# A helical minibinder against an acyl carrier protein

The target is an acyl carrier protein from Acidobacteriota, one of the small, acidic proteins that ferry growing acyl chains between enzymes. The binding site is a largely nonpolar helix face, flanked by loops rich in aspartate and glutamate.

Target sequence: MLSMDQFKNIVADQLGIDPKRIQPDSHMMNDLGADSLAMVNIIAEVESQLDVEFDDLDFDEVQTVSDAYQKMIEEIS

Starting minibinder, 93 residues: SDAKLLRAFRVLYRMMRRVRLPADEPRARRLAGLAERLLDHAEERGTLFSREEIEELRRDSRDVRRAAPRDLGVAFRRLARHVERYIRRAERR

Computed backbone of the complex, before any changes:
């Protein structure tokens, strides 16, 4: 199970920012600076911490933290 | 660590497998660029992939970036095949 707080901590660690800056409506790229490399590292870290492999990795249309989180929750089931 | 970097390459490979060409041409080119950035980390560490493997993947990535649209599919699939091969070799070590 992935909590929003766990996801925020992973995002913060990968981006080198304070997790308190991360809100569900924060834009991954525009507000937090997460580019494609950061997104791959975030995915890899989530997979590592939960010991899972995601089947659908189409994150191209992810805009907000909530979008990314929901996509990951859907993949974990 | 090498395990973390290897997992990032595995994520990259799974993203590459979902690219549909010719429709996804911009995504194919973006993933080749991403491969180059991951290769920077692999080269810095020096332990995950051999210098020869890194050089081959860099050549493959450049070929994707430079490919004319009609050549993109062949170049992209070659990059993906080599990425998969080198992931598998690293897993066996």

All structures and binding changes described here are a model's predictions, not experimental observations. The binder's helix 1 lies against V40, I43 and A44 of the target, and its helix 2 covers the target's S36 and L37. Substitutions always refer to the binder, and each variant is built on and compared with the template, the best design up to that point.

## Helix 2 and the charged contacts

R37Q leaves predicted affinity essentially unchanged. The arginine forms a salt bridge with target D35 and rests against target L37, whereas glutamine only grazes them. That ion pair seems to be worth little, perhaps because water competes well for it.

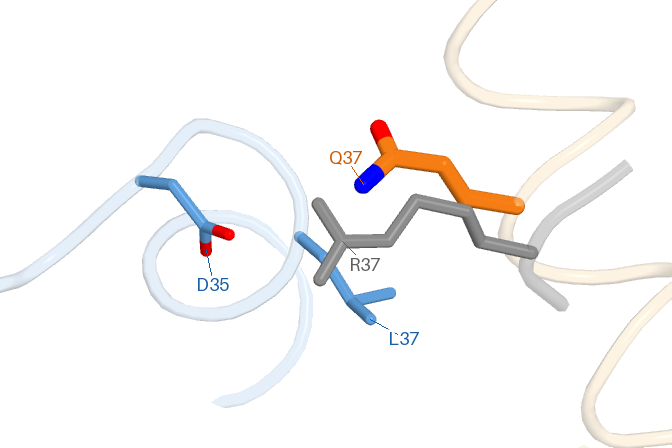
R37Q near target D35 and L37, with the old side chain in gray, the new one in orange and target residues in blue. These views use one predicted model apiece and draw its polar contacts as dashes; only those that persist from model to model count as bonds in the text.

Together, R7G, R14M and R27K are expected to hurt badly. In the template, R7 lies against target A44 and S48, and R27 pairs with target D58 and D60. R14 bridges to target E47, leans on E53 and L57, and hydrogen bonds to the F54 backbone. The variant cannot be placed reliably on the target, so its contacts are unknown and no single substitution can be blamed.

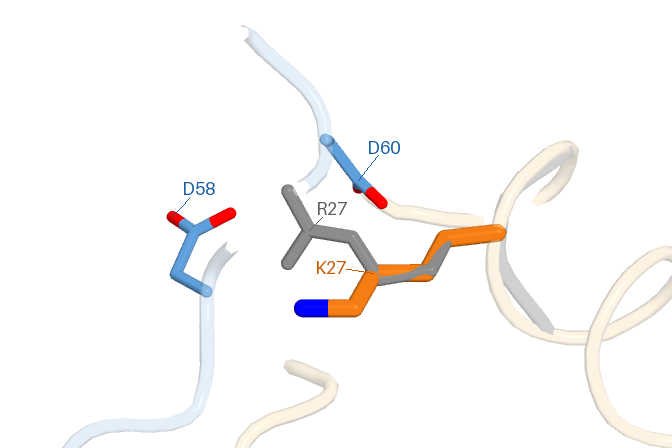
R27K beside target D58 and D60, with the variant laid onto the earlier design's pose.

With H41E, predicted affinity increases. The histidine only brushes target L37 and the glutamate makes no lasting contact, so the interface offers no explanation. An acid might stabilize this arginine-rich binder internally, but that is conjecture. This variant becomes the template.

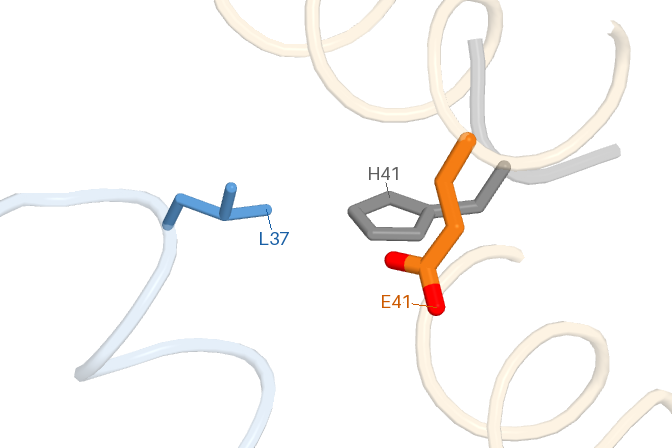
H41E and target L37.

R30G has a neutral predicted effect. The salt bridge to target D60 goes, and glycine offers nothing in its place. Like the pairing at position 37, this one appears dispensable, though the template keeps R30.

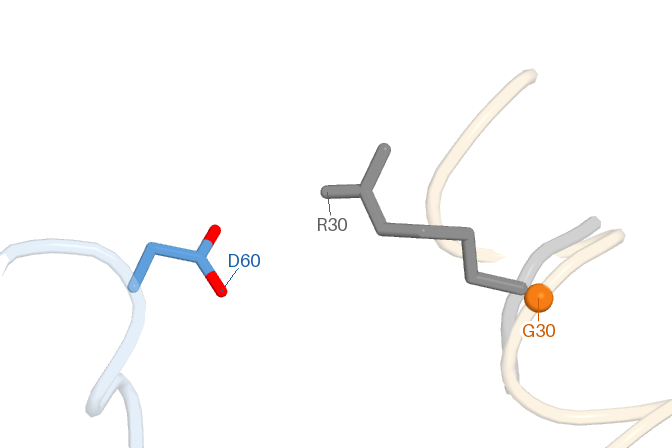
R30G and target D60.

## The ends of helix 1

The variant carrying R7Q and R18K is predicted to bind more weakly. Where R7 rests on target S48, glutamine lies against A44 and hydrogen bonds to E47. K18 preserves the arginine's packing and salt bridge with target D56 and also pairs with D55. These contacts do not account for the loss, although removing a positive charge near an acidic surface may contribute.

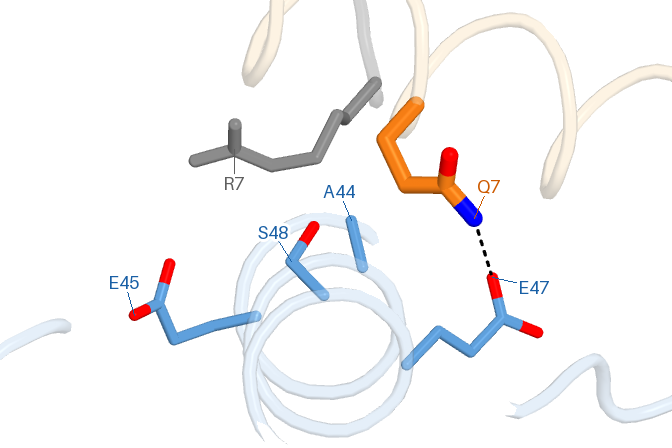
R7Q with target A44, E45, E47 and S48.

For K4Y with R7I, the predicted effect is strongly negative. Tyrosine keeps the lysine's hydrogen bond to target Q14 and also reaches target N41, packing there and bonding to both its side chain and backbone. Isoleucine touches target A44 as well as S48. The interface looks richer, but the pair removes two positive charges facing an acidic protein, which may outweigh the new contacts.

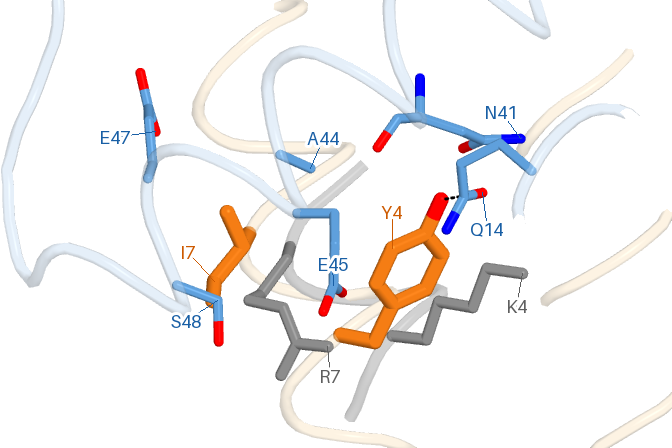
R7I and K4Y with target Q14, N41, A44, E45, E47 and S48.

R7H, R18K and R27G together make little difference to predicted affinity. Histidine spreads across target A44, E47 and S48 and hydrogen bonds to E47. K18 exchanges the arginine's D56 salt bridge for a hydrogen bond to the target's D55 backbone. G27 gives up target D58, and K4 lets go of target Q14. Gains may offset losses here, but arginine is evidently not essential at any of the three positions, and charge alone cannot explain the preceding results.

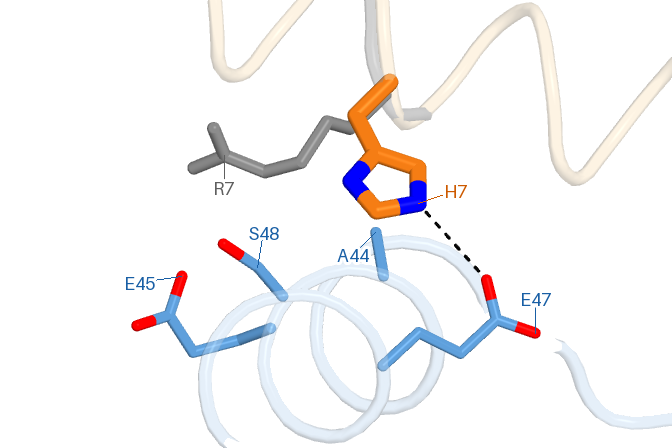
R7H with target A44, E45, E47 and S48.

## The middle of helix 1

V11M is expected to hurt considerably. Valine sits on the nonpolar patch formed by target V40, I43 and A44. Methionine meets the same residues, but the binder's M15 loses touch with V40. The longer side chain probably does not fit the available space and disturbs its neighbor's packing.

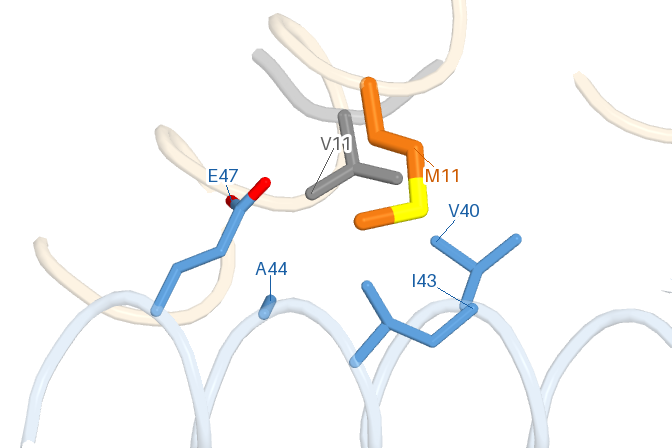
V11M with target V40, I43, A44 and E47.

Predicted affinity decreases sharply with R14E. The arginine ties together target E47, E53 and the F54 backbone, and with glutamate the model finds no dependable binding arrangement. An acid here would face carboxylates and could not donate the backbone hydrogen bond. R14 was also replaced in the earlier variant that could not be placed, which supports reading it as an anchor.

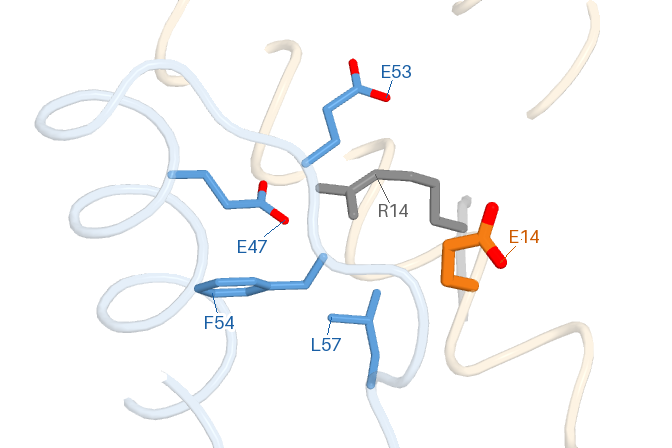
R14E with target E47, E53, F54 and L57.

Combining M15Y, R27I and L34S gives a design predicted to bind much more weakly. Position 15 shifts from target V40 to I43, I27 loses the salt bridge to target D58, and S34 keeps the leucine's contact with target L37 but not with V40. R7 gains packing and an ion pair with target E47, while K4 releases Q14 and R14 comes off E53. Since R27 was removed earlier without net cost, the bulky tyrosine and polar serine around V40 are the likelier causes, though neither is tested alone.

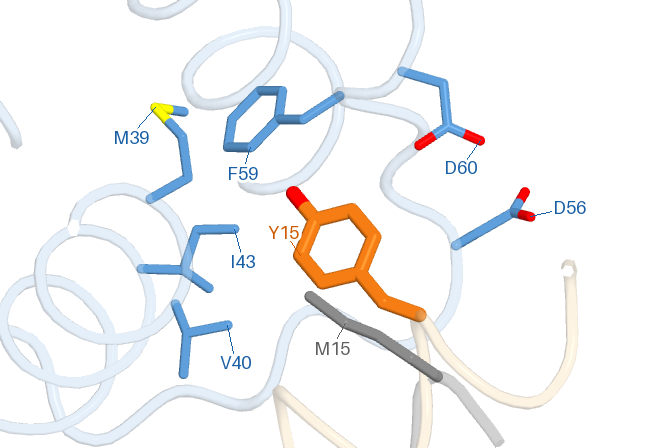
M15Y with target M39, V40, I43, D56, F59 and D60.

L12A with R18A is expected to help. Neither leucine nor alanine at position 12 holds a steady contact in this comparison, and A18 abandons the packing and salt bridge with target D56, so the contacts do not explain the gain. Alanine favors helices, and smaller side chains may let helix 1 settle more comfortably. Both substitutions enter the template.

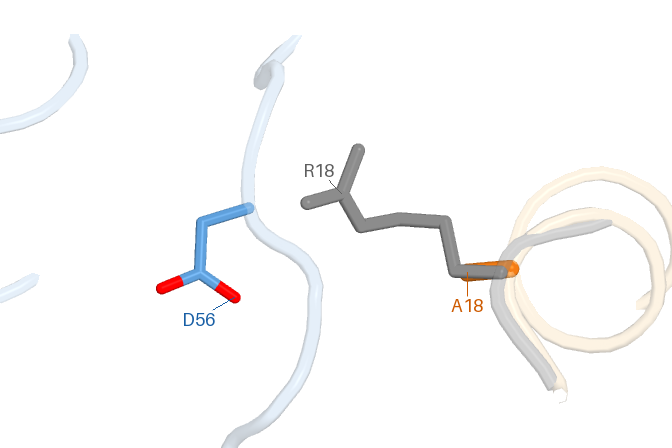
R18A and target D56.

## Around the nonpolar patch and beyond

The predicted effect of A8R with R10K is negative. A8 only skims target V40, N41 and A44, while arginine lies against V40 and N41 and hydrogen bonds to the latter. Position 10 has no stable partner before or after. R7 moves its salt bridge from target E45 to E47 and meets A44, and K4 loses target Q14. Crowding near V40 is possible, but the contacts give no clear cause.

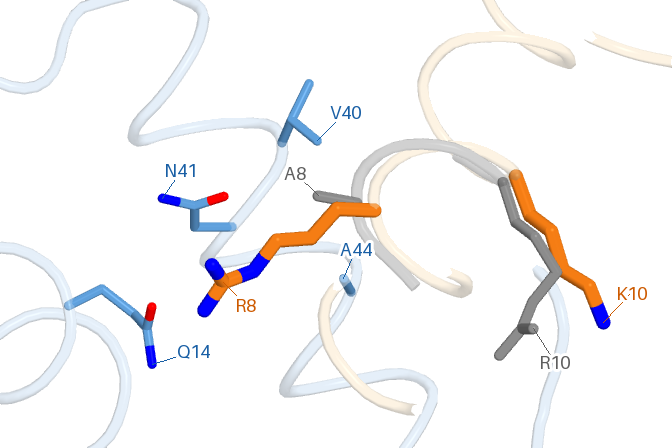
A8R and R10K with target Q14, V40, N41 and A44.

S61A neither helps nor hurts in the prediction. This position is on the binder's helix 3, where neither side chain engages the target.

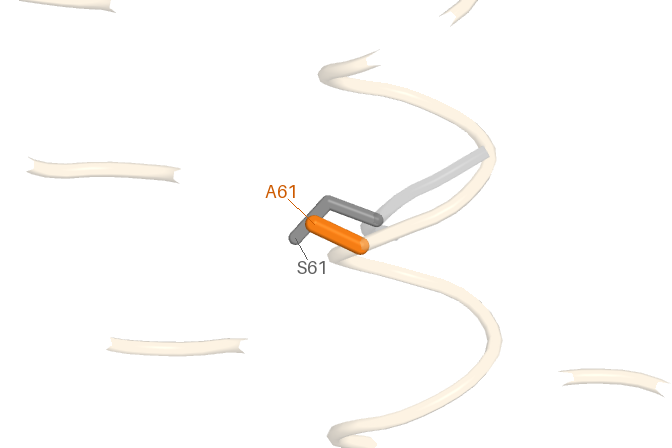
S61A, with no target residue close enough to be drawn.

V11I is predicted to bind more weakly. Isoleucine touches target V40, I43 and A44 just as valine does, and adds only one carbon. Taken with the larger penalty for methionine, this suggests a snug fit with no room to spare.

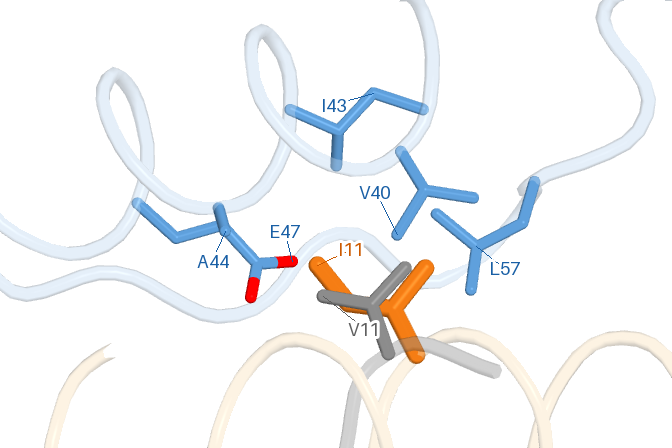
V11I with target V40, I43, A44, E47 and L57.

When A8R, R30G and L34A come together, predicted affinity increases. R8 hydrogen bonds to target N41, this time without pressing on V40. G30 loses the salt bridge to target D60 and just brushes S36, while A34 lies against target S36 and L37, where leucine covered L37 and V40. R7 again switches from target E45 to E47, nestling against E47 and A44, and K4 releases Q14.

A8R was earlier part of an unfavorable pair and R30G was neutral alone, so the benefit may depend on the combination. Trimming helix 2 could allow a closer approach that accommodates R8. All three substitutions are carried forward.

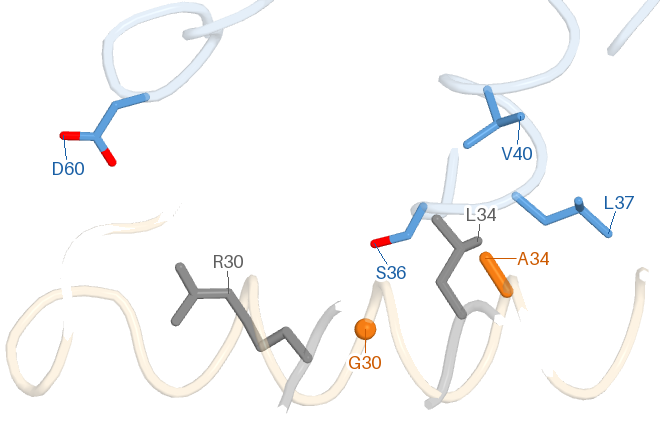
L34A and R30G with target S36, L37, V40 and D60.

With R10K, R17A and E44A, predicted affinity stays about level. In this template R10 forms a salt bridge with target E53, and lysine maintains it. A17 loses only a glancing contact with target D55, and binder position 44 has no steady partner in either form. The template is retained.

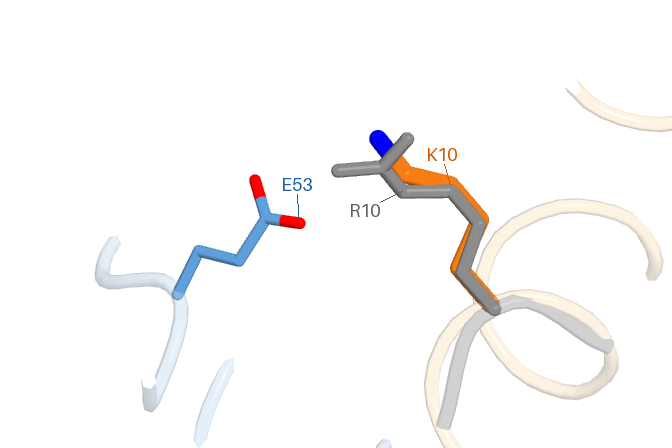
R10K and target E53.

## The interface as a whole

The best design carries A8R, L12A, R18A, R30G, L34A and H41E. It is predicted to bind much more tightly than the starting design, and its interface is modelled with confidence.

Final sequence: SDAKLLRRFRVAYRMMRAVRLPADEPRARGLAGAAERLLDEAEERGTLFSREEIEELRRDSRDVRRAAPRDLGVAFRRLARHVERYIRRAERR

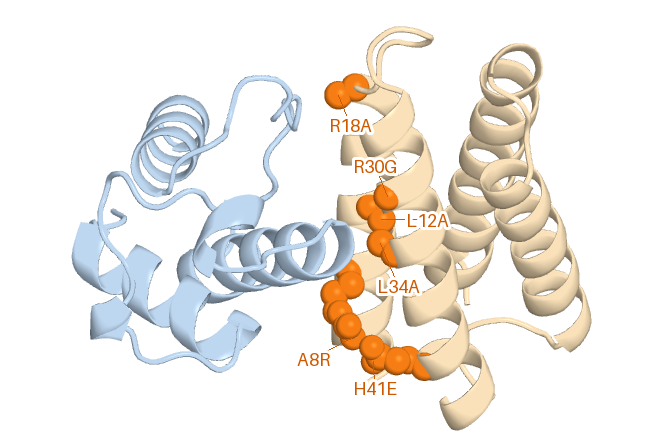
The final complex, with the target in pale blue, the binder in pale orange and side chains that differ from the start as orange spheres.

The predictions favor a closely fitted nonpolar center over target V40, I43 and A44. Binder position 11 prefers valine to either larger residue tried. Beside it, A12 touches target V40 in the final model, and M15 spans V40, I43 and L57. On helix 2, A34 and L38 cover target L37. Small side chains at 12, 18, 30 and 34 are favored in combination, whereas the variant with tyrosine at 15 and serine at 34 fares poorly.

Among the charged contacts, the clearest preference is for arginine at 14, where it can reach target E47, E53 and the F54 backbone. R7 supports it at E47, although histidine is tolerated there in one combination. Position 10 can pair with target E53 through arginine or lysine, and R8 bonds to target N41 but is favored only alongside the trimmed helix 2. Salt bridges from positions 18, 27, 30 and 37 to the target's outlying aspartates appear optional. Above all, the predictions argue against an acid at 14, extra bulk at 11, and assuming that more contacts mean a better design.